Shaping a nanobody against a polymerase nucleotidyl transferase domain

The nanobody covers a helical patch, where exposed hydrophobic side chains sit among charged ones, on a polymerase nucleotidyl transferase domain-containing protein from unclassified Elusimicrobiota. Nothing here is measured: structures and binding effects are all computed.

Target: MSKKEILKTKQIIQKLFLSKNLRLDNIVIYGSSIKKLQNPDSDIDIMVISKDLRNKDIFEKIQLTRGIHRELVRQIKKPIDILYYSDKEWNNNSSLIVNIAKNEGFSLLK

Starting nanobody: EVQLVESGGGLVQTGDSLRLSCAASGSTSGINRMAWFRQAPGKQRELVARVDTEGSTSYADFAKVRFTISRDTAKQTVYLQMSSLRPEDTAVYYCAVSKFQRAYWGQGTQVTVSS

Folding the sequences together gives this model.
């Protein structure tokens, strides 16, 4: 990802979270675009952390965050994968994907 | 792999009732939630209702009074009973299930409510 794309991604997610009255705790870019063996045109993998997603199931999260993926794809014009986690899930999760994001990811807010 | 087949859509008139069905097949063990979403032309897909394995439900505000979600665990089927239909309910209705941290989607069934 270019510096322009990173800034635009951050701005879009911040704007849409604000308009939805959702707190935004972090945005982490991770996955294939960072790894040495990956194609630069690989999917952009994003993890978004929000305490307002506590105790929400996947369908509730999809509803709360609707429109964000569409707007990102529209402006960035690249394939984008987004996962949504609460702060508790982020802090307490030992899954492979969360560990990859914690260890290899790039935070846009910290 | 989970496959979802919606049925029960169609053209109805304002005030009519309609029951949507969605059967899940394939690797259905581990399904923990079932839901209905809808998407009207030019609008974003929105949650209508969801139900978990314990029968706990939640509904969008527009659906709370007029729609009822239910599931038949033995048939791995989820239903949406829609009553007092209005033209603004016109949409493609999508069945969804969650298994682990993944959502699986059906192809959608068209519901059209004429005035």
């Amino acid at each position: 990802m270019s510096k322009k794309e990173i800034l635009k991604t951050k701005q879009i997610i911040q704007k849409l979270f604000l308009s939805k009255n959702l707190r935004l705790d972090n945005i982490v870019i991770y996955g294939s675009s960072i790894k040495k063996l990956q194609n630069p045109d690989s999917d952009i993998d994003i993890m978004v952390i929000s305490k307002d997603l506590r105790n929400k199931d996947i369908f509730e999260k999809i509803q709360l965050t609707r429109g964000i993926h569409r707007e990102l794809v529209r402006q960035i014009k690249k394939p984008i994968d987004i996962l949504y986690y609460s702060d508790k899930e982020w802090n307490n999760n030992s899954s492979l994907i969360v560990n990859i994001a914690k260890n290899e990811g790039f935070s846009l807010l910290k | 792999e989970v496959q979802l087949v919606e049925s029960g859509g169609g053209l109805v008139q304002t005030g009519d009732s309609l029951r949507l069905s969605c059967a899940a097949s394939g690797s259905t063990s581990g399904i923990n939630r079932m839901a209905w979403f809808r998407q009207a032309p030019g609008k974003q897909r929105e949650l209508v209702a969801r139900v978990d394995t314990e029968g706990s439900t939640s509904y969008a505000d527009f659906a709370k009074v007029r729609f009822t979600i239910s599931r038949d665990t033995a048939k791995q089927t989820v239903y949406l009973q829609m009553s007092s239909l209005r033209p603004e309910d016109t949409a493609v209705y999508y069945c969804a299930v969650s298994k682990f941290q993944r959502a699986y989607w059906g192809q959608g069934t068209q519901v059209t409510v004429s005035s």

Numbering is sequential along each chain, without an antibody scheme. Mutated residues are always the nanobody's, and their contacts the target's. Each mutant is built on and compared with the reference, the best design so far.

What follows from arginine 50 to alanine with alanine 96 to isoleucine? Arg50, in CDR2, forms a salt bridge with Asp57 and touches Glu60; Ala96, in CDR3, rests against Phe59. The pair is predicted to impair binding severely, leaving no reliable complex. Lost charge pairing or crowding of Phe59 could be responsible.

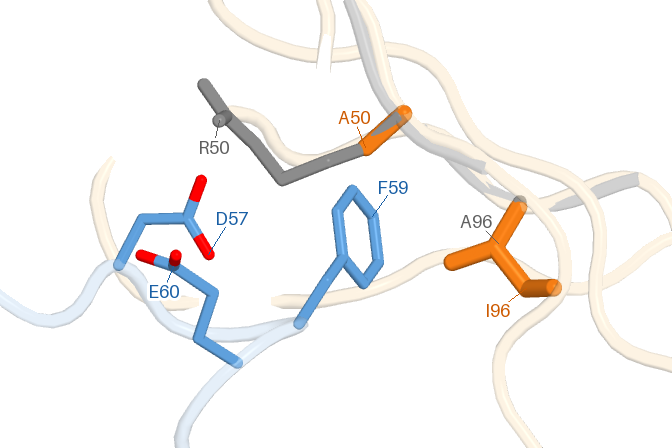
Ala50 and Ile96 near Asp57, Phe59 and Glu60, with old side chains gray, new ones orange and target residues blue. Dashes in these pictures mark polar contacts in a single prediction; the text follows the consensus of the predictions, so the two can differ.

What about valine 97 to arginine with serine 98 to valine, both in CDR3? Val97 grazes Phe59, and Ser98 lies against it. Binding is predicted to be greatly impaired, and placement becomes uncertain. Either larger side chain might disturb the loop beside the ring.

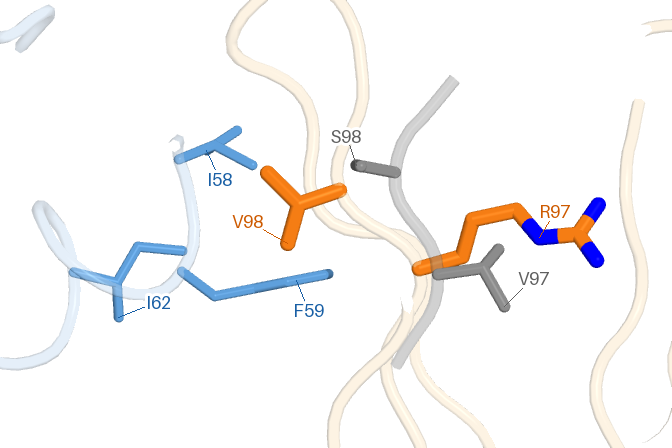
Arg97 and Val98 near Ile58, Phe59 and Ile62.

How does CDR1 take methionine 34 to tyrosine with alanine 35 to histidine? Met34 skims Phe59, while Ala35 packs against it. The prediction is sharply impaired binding, with no convincing pose. Two new rings may need more room than exists.

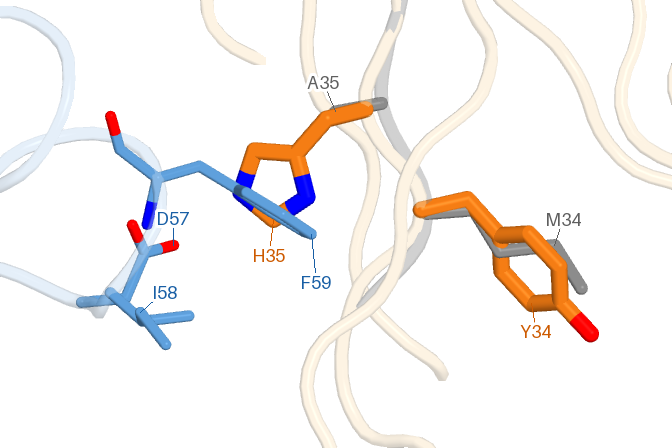
Tyr34 and His35 near Asp57, Ile58 and Phe59.

And alanine 35 to isoleucine with serine 98 to leucine? Both original residues contact Phe59. This is predicted to impair binding heavily, and no dependable complex emerges. Aliphatic groups suit a phenyl ring chemically, so size is the likelier problem.

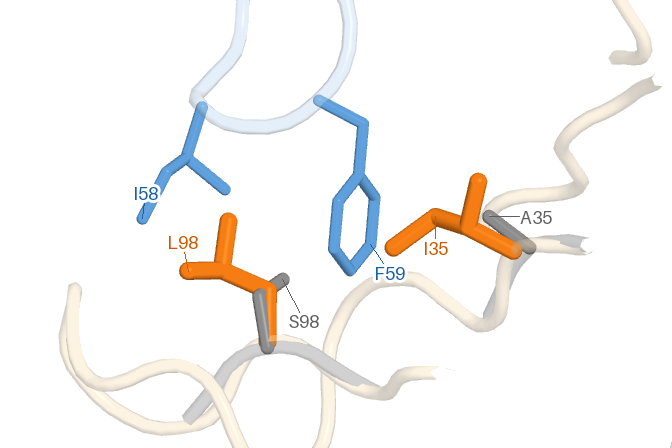
Ile35 and Leu98 near Ile58 and Phe59.

What comes of arginine 50 to serine with serine 58 to threonine? Arg50 pairs with Asp57, and the nanobody's Ser58 brushes Glu60. The mutant is predicted to improve binding and becomes the reference. Ser50 only grazes Asp57 and Phe59, but Thr58 packs against Glu60, and framework Gln44 gains a hydrogen bond to the target's Arg66. The salt bridge appears dispensable, though neither mutation can be credited alone.

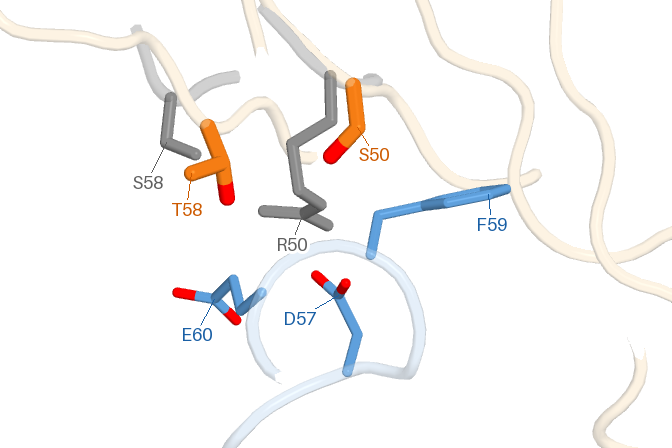
Ser50 and Thr58 with Asp57, Phe59 and Glu60.

Where does serine 50 to tyrosine with serine 98 to asparagine lead? Ser50 lightly touches Asp57 and Phe59; Ser98 now contacts Ile58 and Phe59. Predicted binding is badly impaired, without a trustworthy pose. This is the third enlargement at 98 to fare so, which casts suspicion on asparagine.

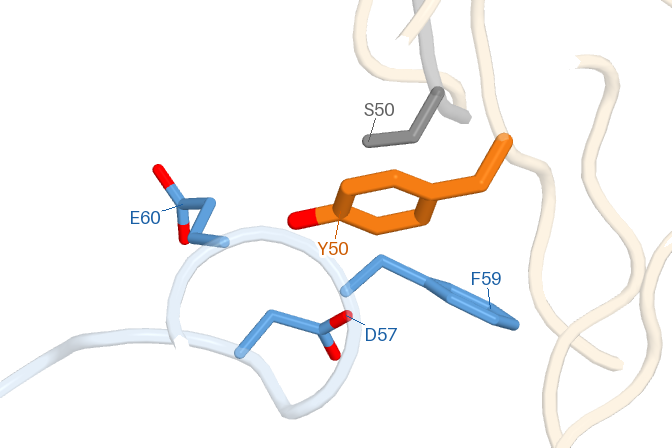
Tyr50 near Asp57, Phe59 and Glu60.

What of serine 50 to aspartate with glutamine 101 to phenylalanine? Ser50 sits loosely by Asp57 and Phe59, and Gln101, in CDR3, skims Ile58 and Tyr85. Together they are predicted to impair binding greatly, leaving the pose unresolved. Asp57 and Glu60 would plausibly repel a carboxylate, although Phe101 may contribute.

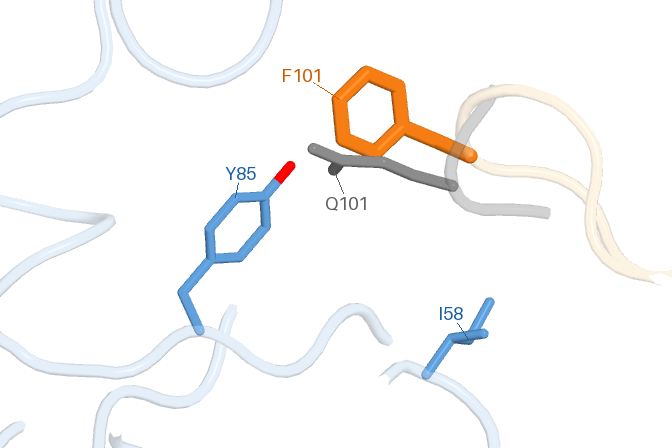
Phe101 near Ile58 and Tyr85.

How does arginine 33 to serine with serine 50 to tyrosine fare? Arg33, in CDR1, makes a salt bridge with Asp57 and touches Phe59; Ser50 scarcely reaches either. The model predicts improved binding, and both mutations enter the reference. Ser33 hydrogen bonds to Asp57 and keeps contact with Phe59. Tyr50 packs against Asp57, Phe59 and Glu60, hydrogen bonding to the last, while the nanobody's Leu47 lets go of Phe59 and Thr58 of Glu60. Tyrosine's earlier setback may therefore reflect Asn98, or a lack of room beside Arg33.

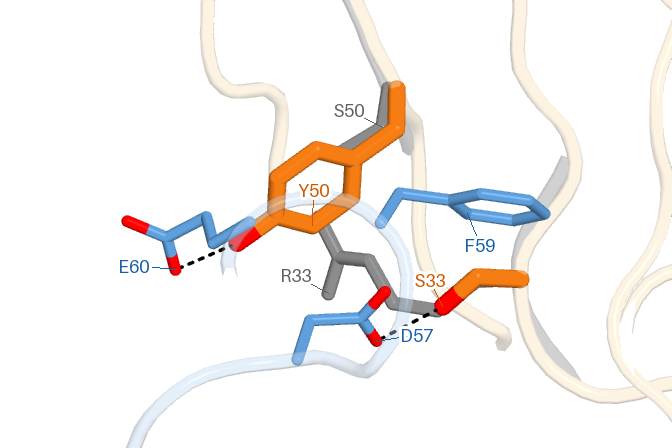
Ser33 and Tyr50 with Asp57, Phe59 and Glu60.

What happens with tyrosine 50 to methionine and valine 97 to threonine? Tyr50 spans Asp57, Phe59 and Glu60, while Val97 just reaches Phe59. These mutations are predicted to impair binding. Met50 retains contact with both acids but loses Phe59 and the hydrogen bond; Thr97 still grazes Phe59. Tyrosine's ring and hydroxyl are probably missed.

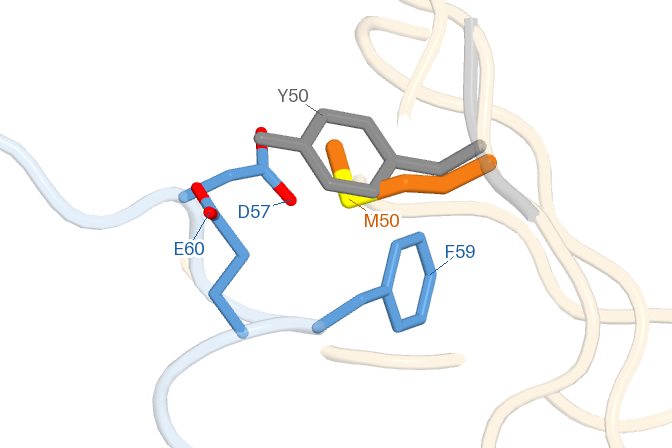
Met50 with Asp57, Phe59 and Glu60.

And alanine 35 to phenylalanine with tyrosine 50 to glutamate? Both existing residues touch Phe59, and Tyr50 also meets the two acids. A large impairment of binding is predicted, with no credible complex. Crowding at 35 and charge repulsion at 50 are both plausible.

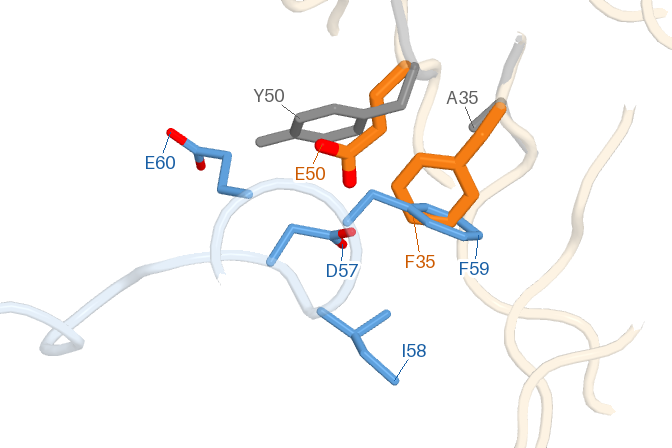
Phe35 and Glu50 near Asp57, Ile58, Phe59 and Glu60.

What does alanine 35 to valine with tyrosine 50 to threonine do? Ala35 abuts Phe59, as does Tyr50, which hydrogen bonds to Glu60. The combination is predicted to impair binding severely, and the nanobody finds no settled position. Even valine may be too large, while threonine cannot match tyrosine's reach.

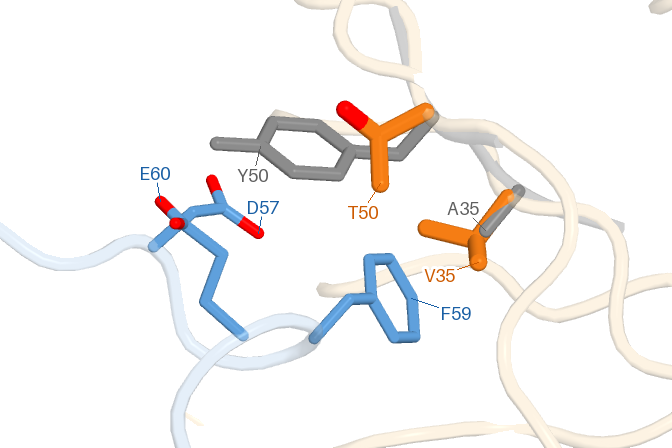
Val35 and Thr50 near Asp57, Phe59 and Glu60.

How about methionine 34 to valine with valine 97 to serine? Each has only a glancing contact with Phe59. Binding is predicted to be strongly impaired. Both replacements still graze Phe59, so the contacts offer no explanation. These positions usually face a nanobody's core and may support its loops.

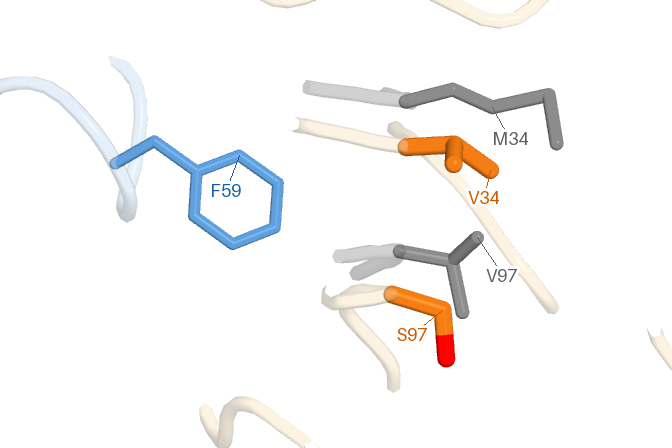
Val34 and Ser97 with Phe59.

What results from alanine 35 to valine with arginine 102 to aspartate? Ala35 contacts Phe59, and Arg102, in CDR3, brushes Ile58. The pair is predicted to impair binding markedly, yielding no reliable pose. Every enlargement at 35 has fared this way, suggesting a tight space, though none is tested alone and the charge reversal could also matter.

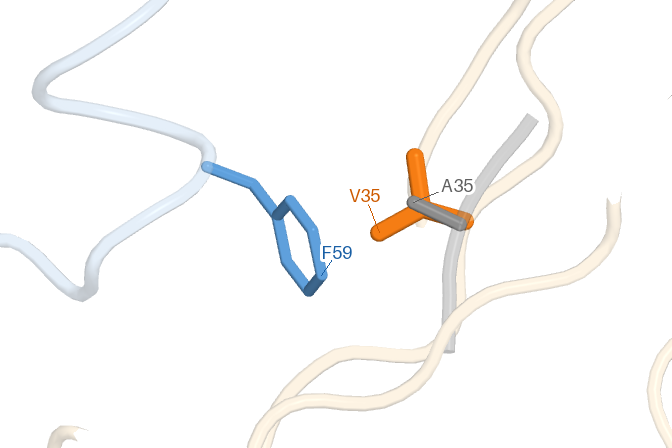
Val35 beside Phe59.

What about serine 98 to glycine with glutamine 101 to asparagine? Ser98 lies against Phe59, while Gln101 skims Ile58 and Tyr85. This mutant is predicted to improve binding and takes over as the reference. Gly98 only grazes Ile58 and Phe59, but Asn101 hydrogen bonds to Lys61 and the backbone of Tyr84, and packs against Tyr85. Arg102 now reaches Asp81, while Tyr50 leaves Glu60. Glycine may let CDR3 settle where the shorter amide fits.

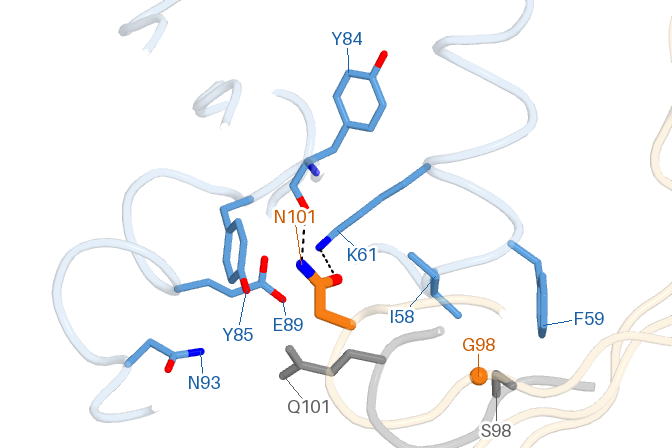
Gly98 and Asn101 with Ile58, Phe59, Lys61, Tyr84 and Tyr85.

Where do tyrosine 50 to leucine and arginine 102 to tyrosine take us? Tyr50 covers Asp57 and Phe59; Arg102 forms a salt bridge with Asp81 and rests on Leu83. The prediction is greatly impaired binding, with placement uncertain. Losing the aromatic ring at 50, the positive charge at 102, or both could explain it.

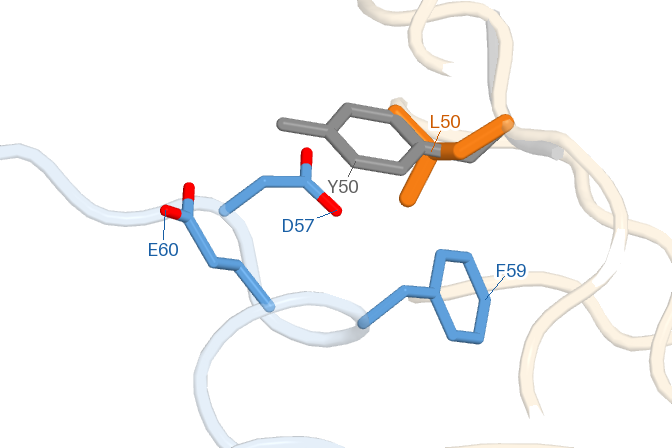
Leu50 near Asp57, Phe59 and Glu60.

And serine 33 to asparagine with asparagine 101 to glutamine? Ser33 hydrogen bonds to Asp57 and touches Phe59; Asn101 engages Lys61, Tyr84 and Tyr85. The changes are predicted to impair binding substantially. Asn33 keeps both contacts, whereas Gln101 keeps only the hydrogen bond to Lys61. One extra methylene probably misplaces the amide, though Asn33 is not cleared.

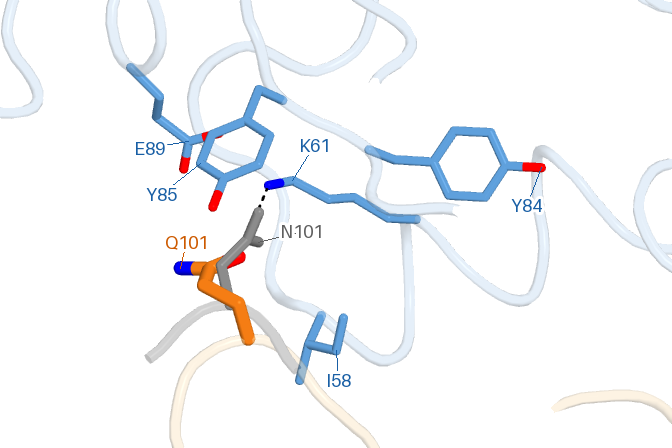
Gln101 with Lys61, Tyr84 and Tyr85.

The best design carries Ser33, Tyr50, Thr58, Gly98 and Asn101. It has a confidently modelled interface and is predicted to bind far better than the start.

Final nanobody: EVQLVESGGGLVQTGDSLRLSCAASGSTSGINSMAWFRQAPGKQRELVAYVDTEGSTTYADFAKVRFTISRDTAKQTVYLQMSSLRPEDTAVYYCAVGKFNRAYWGQGTQVTVSS

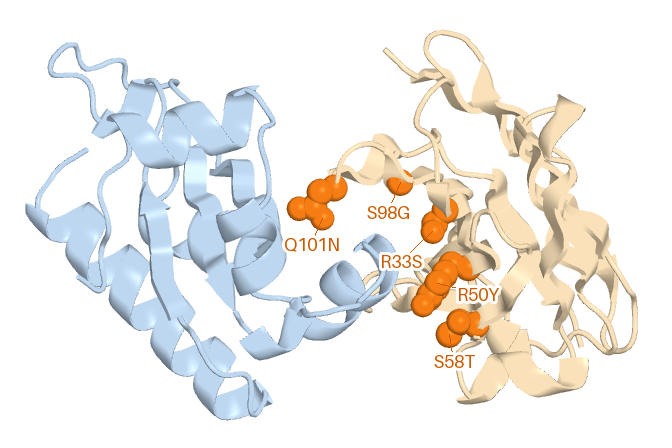
The final complex, target pale blue and nanobody pale orange, with changed side chains as orange spheres.

What does this target want? The predictions favor enclosing its Phe59 with small nanobody residues, Ser33, Ala35 and Ala96, and the rings of Phe37 and Tyr50, with glycine nearby at 98. Framework Phe37 and Trp105 cover the target's Ile62, and the Leu47 backbone hydrogen bonds to its Gln63. For Asp57, a hydrogen bond from Ser33 appears sufficient. CDR3 is best served by a short amide at 101, reaching Lys61, Tyr84 and Tyr85, and a positive side chain at 102 facing Asp81.

The predictions disfavor bulk at 35, 96 and 98, acids at 50, and replacing Met34 or Val97. Because mutations always come in pairs, each single-position preference remains an inference.